A nanobody against the DUF3224 domain-containing protein of Pseudoteredinibacter isoporae

The nanobody covers a surface of the DUF3224 domain-containing protein formed by several strands and their neighbouring loops, where aromatic side chains lie beside acidic ones. All structures and binding effects described here are computed, and none is measured.

The target sequence is: MALTINAQVQVQQWDEHEYMEGTNIHKQSQADIKQRYSGDLEGSSELRYLMSYPDETQAKFVGFEHVSGDWQGKPFGLVLEHHGEFKNGVASSQFEVLSASGAFAHHLGHGRFAAGKGGSFSFELELEER

The starting nanobody sequence is: QVQLVESGGGLAQAGGSLRLSCAASGRTISTLNTAWFRQPPGKEREFVAAGIPSDGKTYYADSVKGRFTISRDNAKNTVYLQMNSLKPEDTAVYYCAATDFNVPRIVFLYAYWGQGTQVTVSS

In silico complex, binder last:
């Protein structure tokens, strides 16, 4: 049985540092990020992205997000693997559920986000019983 | 709320200089990450420079590194962009932006924006 989860996400902290300077490669950075979830999920997450900037208008990023909170009053945990980009003024990601606990312990899933303004974005997660 | 107003744009010759100013009001800039972005004609808005007070570092796009300098005057609540050795490719609308996040380059994380000031560099 498929379960669709919709939430709003607000970046609470974004701490990004370049780590490869003075080389003949694109800019590389890491970002440590904290987020608040509301909607179907009520909770928070911590994530780390590795960022690559092919030019000054776009980025590609990958990373892992650890989400914890409550769904319908039941605690849950998720580890998400993100693959995303910033392009054409839009940040977006597709992600897979690498592990799940609590309310979602017997589920597999994937999802996506698309960024809004000011670090706010929509979050959509599809879960299926395994 | 933070209001940002750019000034100092205009016409310049290649090899010349301009200094852009961004006056902030509503909050002090001492705790804000501030940046300059630009939008060349017919192109997407791109990162130019950022100043991050929490780590004391400045960040630059490769195309402007060594030519442009971002700075701030906290007493005047103003951010500056000194643009030297100007090239026709620097022609763009320049925007001042600010955010509470430690983010040098990601435009959608900047919450506060100025109206923009035109810089035109002729050959």
């Amino acid at each position: 049985m498929a379960l669709t989860i919709n939430a709003q996400v607000q970046v609470q902290q974004w701490d990004e540092h370049e780590y490869m300077e003075g080389t003949n490669i694109h800019k590389q950075s890491q970002a440590d990020i904290k987020q608040r979830y509301s909607g179907d999920l009520e909770g928070s997450s911590e994530l780390r992205y590795l960022m690559s900037y092919p030019d000054e208008t776009q980025a590609k990023f990958v990373g892992f997000e650890h989400v914890s909170g409550d769904w319908q009053g039941k605690p849950f945990g998720l580890v998400l693997e993100h693959h995303g980009e910033f392009k054409n003024g839009v940040a977006s990601s597709q992600f897979e559920v690498l592990s799940a606990s609590g309310a979602f312990a017997h589920h597999l899933g994937h999802g996506r986000f698309a960024a809004g303004k000011g670090g706010s974005f929509s979050f959509e997660l599809e879960l299926e019983e395994r | 709320q933070v209001q940002l107003v750019e000034s100092g744009g205009g016409l310049a010759q290649a090899g010349g200089s301009l200094r852009l100013s961004c006056a902030a009001s509503g909050r002090t800039i001492s705790t804000l990450n501030t940046a300059w972005f630009r939008q060349p004609p017919g192109k997407e808005r791109e990162f130019v420079a950022a100043g991050i007070p929490s780590d004391g570092k400045t960040y630059y796009a490769d195309s402007v590194k060594g030519r442009f300098t971002i700075s701030r005057d906290n007493a005047k609540n103003t951010v500056y962009l000194q643009m030297n050795s100007l090239k026709p490719e620097d022609t763009a609308v320049y925007y001042c932006a600010a955010t509470d996040f430690n983010v040098p380059r990601i435009v959608f994380l900047y919450a506060y924006w100025g109206q923009g000031t035109q810089v035109t560099v002729s050959s």

Numbering runs sequentially along each chain, without an antibody scheme. Initially, the binder's CDR3 lies over target W14, Y53 and F86, its CDR2 meets target E18, and its framework rests against target E56. Each variant is built on the best design so far, the incumbent, and compared with it. Mutations always refer to the binder.

The first variant combines F to I at position 101 with F to N at position 108, both in CDR3, and its computed binding is far weaker. In the starting design, F101 lies along target V11 to W14, while F108 contacts target F86, A91, A115 and G119. Removing both rings leaves no reliable pose, so the loss cannot be assigned to either.

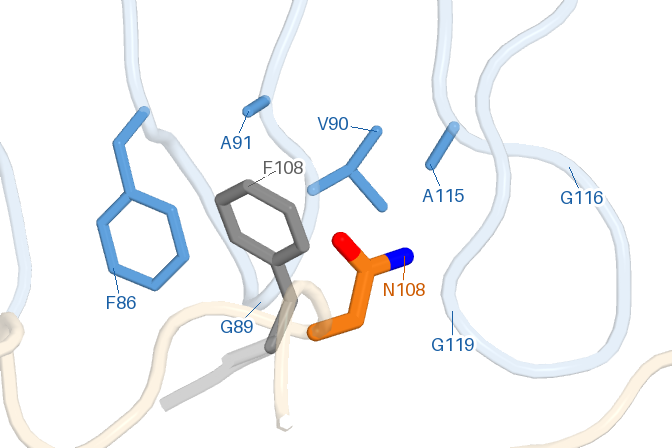
F to N at position 108 near target F86, A91 and A115, with the old side chain gray, the new one orange and target residues blue. Each close-up shows one of several predicted models, with close polar atoms joined by dashes; only those that persist from model to model count as bonds in the text.

Mutating N to K at position 102 and F to S at position 108 makes predicted binding far stronger. K102 retains the backbone hydrogen bonds to target W14 and E16, although asparagine's bond to target D15 disappears. S108 gives up the ring's packing but keeps the backbone bond to target G118. Lysine may suit this acidic neighbourhood, but the contacts alone do not explain the gain. This variant becomes the incumbent.

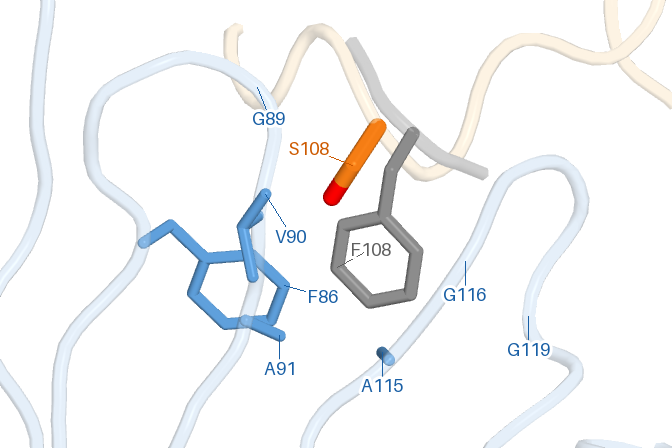
F to S at position 108, near target F86, A91 and A115.

With F to T at position 101 and R to K at position 105, the modelled complex forms far less readily. In the incumbent, R105 makes salt bridges with target E18 and E56 and leans on target K27 and Y53. Lysine keeps the charge without the broad guanidinium group, and threonine offers target V11 and W14 less surface than phenylalanine. Either could matter, but no dependable pose emerges. Both are discarded.

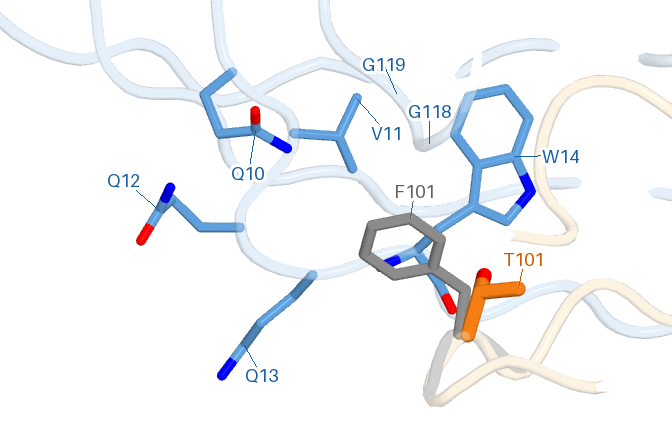
F to T at position 101 near target V11 and W14, with the variant laid onto the earlier pose.

The binder bearing V to A at position 103 and V to S at position 107 is predicted to outperform the incumbent. Alanine still contacts target W14, and serine, like the valine before it, only grazes the target. Binder K102 gains a hydrogen bond to the backbone of target E16, and binder S108 now meets target F86. Smaller side chains perhaps let the loop settle more closely. Both mutations are carried forward.

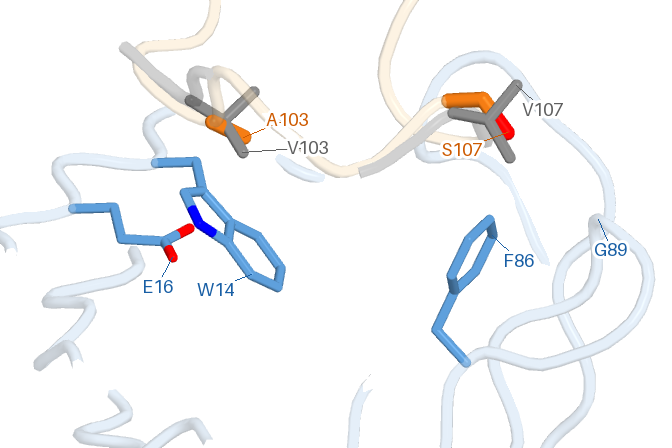
V to A at position 103 and V to S at position 107, near target W14, E16 and F86.

For Y to A at position 59 in CDR2 and A to I at position 111 in CDR3, the calculation gives much weaker binding. Alanine loses the tyrosine's packing against target E18, while isoleucine merely brushes target G118, as alanine did. Binder F101 also loses target Q13, and binder K102 its newly gained bond, suggesting a disturbance along the loop. The incumbent stays.

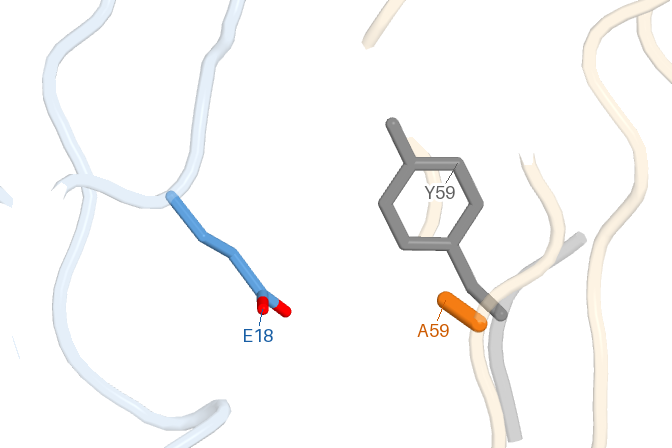
Y to A at position 59, beside target E18.

Changing F to L at position 101 and S to R at position 107 leaves predicted binding about the same. Leucine preserves contact with target V11, Q13 and W14, losing Q12, so an aromatic ring appears dispensable here. Arginine only skims target N88 and G89, while binder K102 gains a salt bridge with target D15. Neither mutation is adopted.

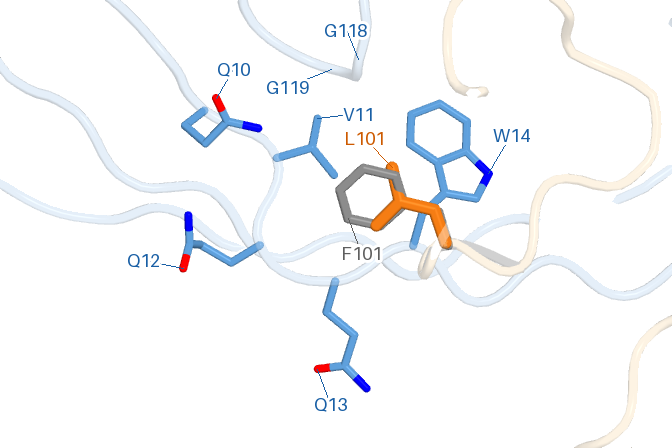
F to L at position 101, near target V11 to W14.

Upon mutation of F to I at position 101 and I to Y at position 106, the complex is predicted to form much less readily. The incumbent's I106 sits among target W14, Y53 and F86, where tyrosine may be too large. Isoleucine at 101, unlike leucine, branches next to the backbone and may fit poorly. Without a credible pose, both explanations remain conjecture, and the incumbent is unchanged.

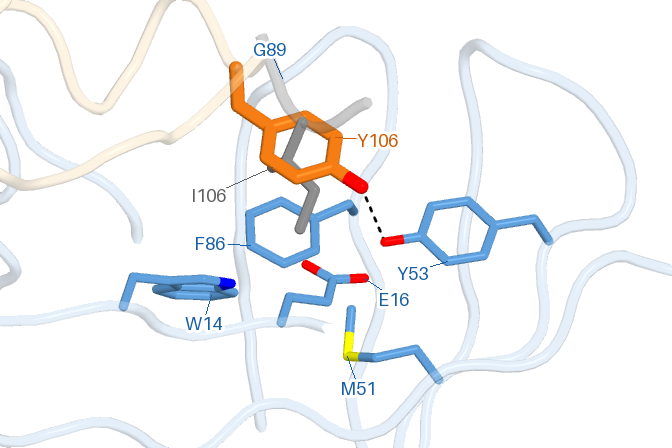
I to Y at position 106, among target W14, M51, Y53 and F86.

A binder with Y to G at position 59 and A to V at position 111 underperforms the incumbent in the prediction. Glycine has no side chain to lay against target E18, and binder R105 loses its salt bridge to that same glutamate. Valine gains nothing at target G118. The tyrosine may help position E18 for the arginine, and the incumbent is retained.

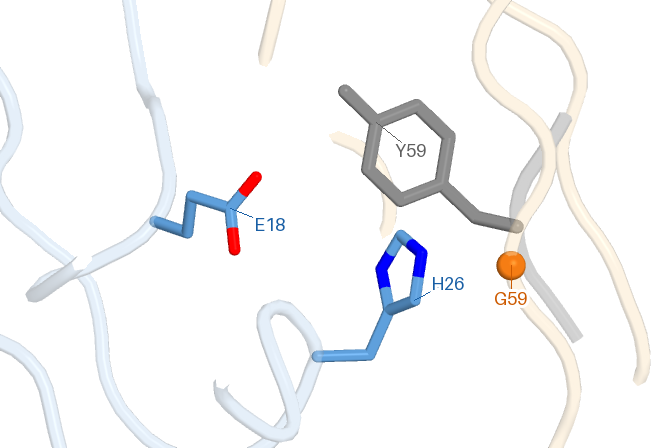
Y to G at position 59, near target E18 and H26.

The computed result of Y to N at position 59 and A to L at position 111 is far weaker binding. Asparagine is polar but lacks the broad face that tyrosine presents to target E18, and leucine adds bulk near target G118. No pose can be trusted, and the pair is dropped. Since the two positions again change together, their effects remain entangled.

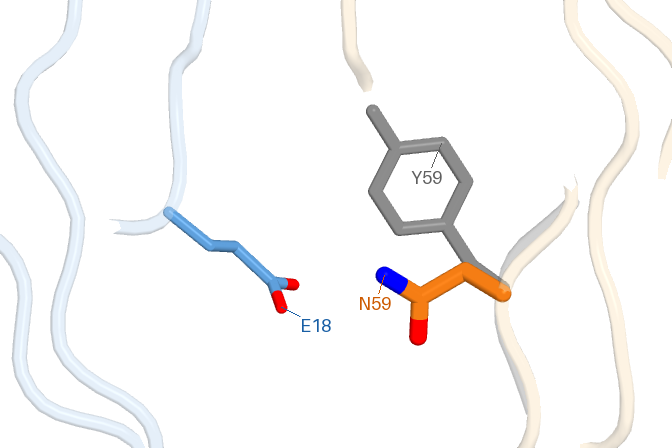
Y to N at position 59 beside target E18, with the variant laid onto the earlier pose.

Substituting F to R at position 101 and S to R at position 108 weakens predicted binding greatly. The original residues contact largely nonpolar surfaces, at target V11 and W14 and at target F86 respectively. Burying charge there would probably be costly, though the model offers no settled pose to confirm it. The incumbent stands.

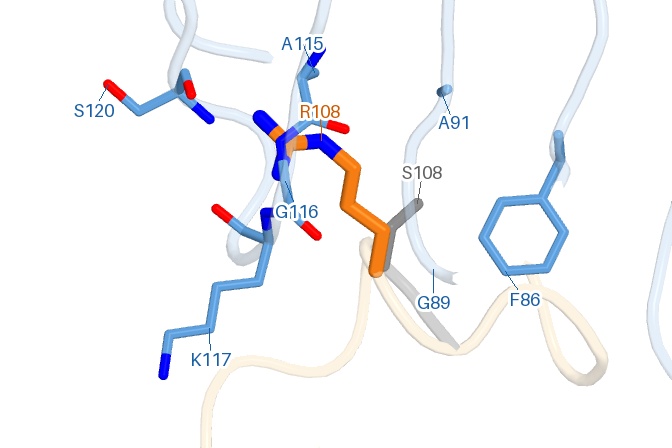
S to R at position 108 near target F86, A115 and K117, with the variant laid onto the earlier pose.

After Y to R at position 59 and L to R at position 109, the modelled complex forms far less readily. Arginine at 59 could in principle pair with target E18, but it replaces the ring packed there, and arginine at 109 puts charge where leucine lies against target W14. The placement of the binder becomes uncertain, and neither mutation is kept.

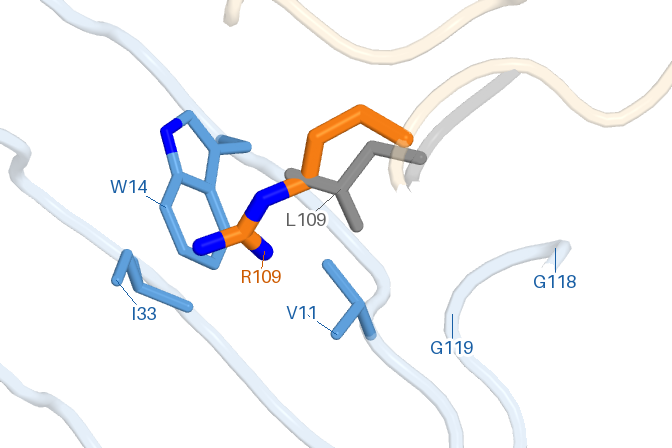
L to R at position 109 near target V11, W14 and I33, with the variant laid onto the earlier pose.

The binder carrying S to R at position 107 and S to F at position 108 is expected to perform much like the incumbent. Arginine reaches target F86, and the restored phenylalanine spreads over target F86, A91, A115 and neighbouring residues, but loses the backbone bond to target G118. The added packing may simply offset that loss. The incumbent remains.

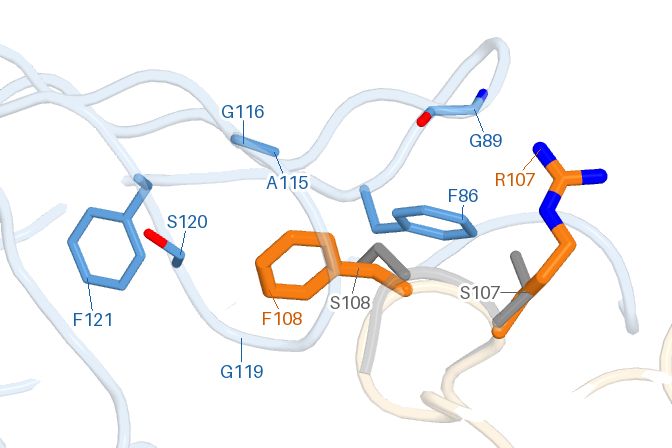
S to R at position 107 and S to F at position 108, near target F86, G89 and A115.

For I to L at position 106 and S to R at position 107, the computation gives tighter binding. Leucine keeps target W14, Y53 and F86 and additionally reaches M51. Arginine rests on target G89, and binder K102 trades its extra bond to target E16 for a salt bridge with D15. Because R107 appeared in earlier variants without a net gain, leucine's fit is the likelier cause, although it is not tested alone. This becomes the incumbent.

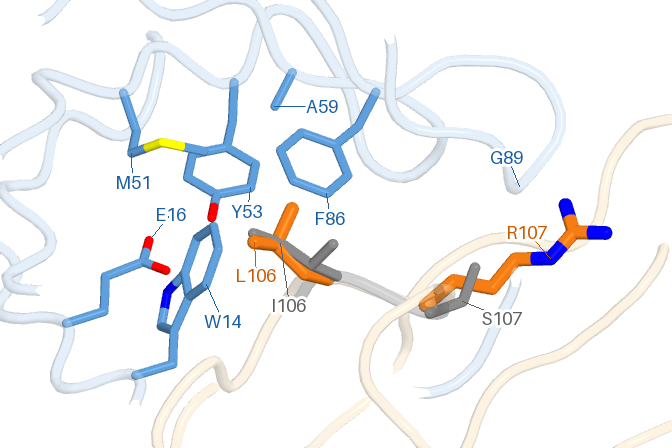
I to L at position 106 and S to R at position 107, near target W14, M51, Y53, F86 and G89.

Introducing S to F at position 108 and A to L at position 111 makes predicted binding much weaker. The binder adopts a different pose: F108 meets target T57 and F86 and lacks serine's bond to G118, while L111 grazes target Q10 and V11. Phenylalanine was tolerated at 108 before, so suspicion falls on the enlargement at 111. The incumbent is kept.

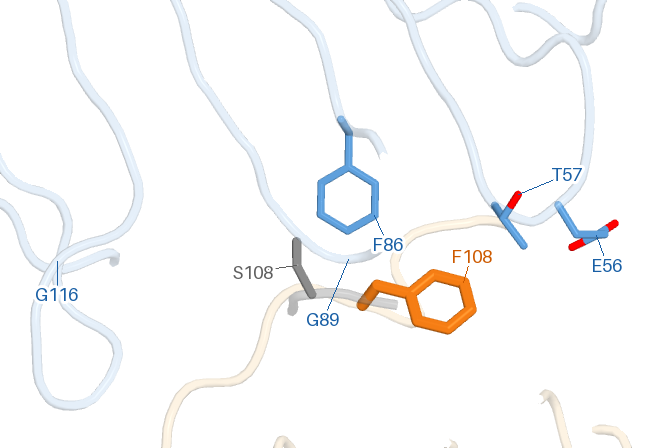
S to F at position 108, near target E56, T57 and F86.

With A to F at position 103 and L to V at position 106, the complex is computed to form far less readily. Phenylalanine may crowd target W14, where alanine suffices, and valine may be too short to fill the space bounded by target M51, Y53 and F86. No reliable pose distinguishes these possibilities, and both mutations are set aside.

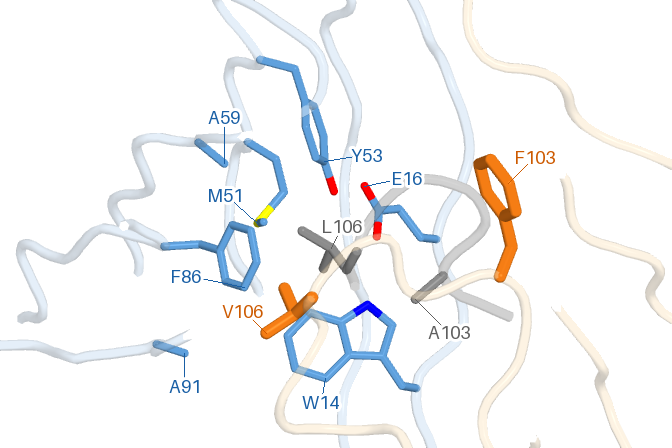
A to F at position 103 and L to V at position 106, near target W14, M51, Y53 and F86.

The binder bearing K to N at position 102 and R to Y at position 105 falls far below the incumbent in predicted binding. Hydrogen bonds replace the salt bridges from position 102 to target D15 and from position 105 to target E18. Binder L106 also loses target M51, and framework packing on target E56 and T57 diminishes. These acidic residues apparently prefer positive partners to neutral ones. The incumbent stays.

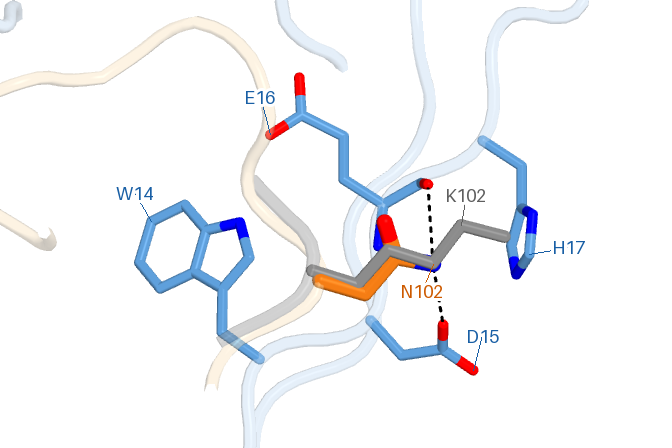
K to N at position 102, beside target W14, D15, E16 and H17.

The best design overall therefore carries K102, A103, L106, R107 and S108. Its modelled interface is confident, and its predicted binding is far stronger than that of the starting nanobody.

Its sequence is: QVQLVESGGGLAQAGGSLRLSCAASGRTISTLNTAWFRQPPGKEREFVAAGIPSDGKTYYADSVKGRFTISRDNAKNTVYLQMNSLKPEDTAVYYCAATDFKAPRLRSLYAYWGQGTQVTVSS

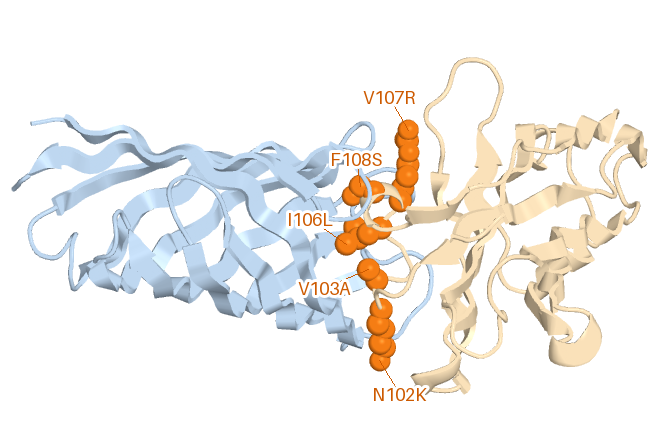
The whole final complex, with the target pale blue, the binder pale orange and side chains that differ from the start as orange spheres.

The predictions favor a binder that surrounds target W14 with nonpolar side chains and supplies positive charge to the nearby acids. This means phenylalanine or leucine at binder position 101, a small residue at 103, leucine at 109, and leucine at 106 reaching target M51, Y53 and F86. Lysine at 102 and arginine at 105 suit target D15 and E18, with tyrosine at 59 also resting on E18. Backbone bonds from binder positions 47, 102 and 108 complete the interface. Serine suffices at 108, and 107 accepts either serine or arginine.

The predictions disfavor replacing binder Y59 or R105, enlarging A111, placing isoleucine or threonine at 101, putting arginine at 101, 108 or 109, and introducing aromatic rings at 103 or 106 or valine at 106. Because every variant changes a pair of residues, each of these single-position preferences remains an inference.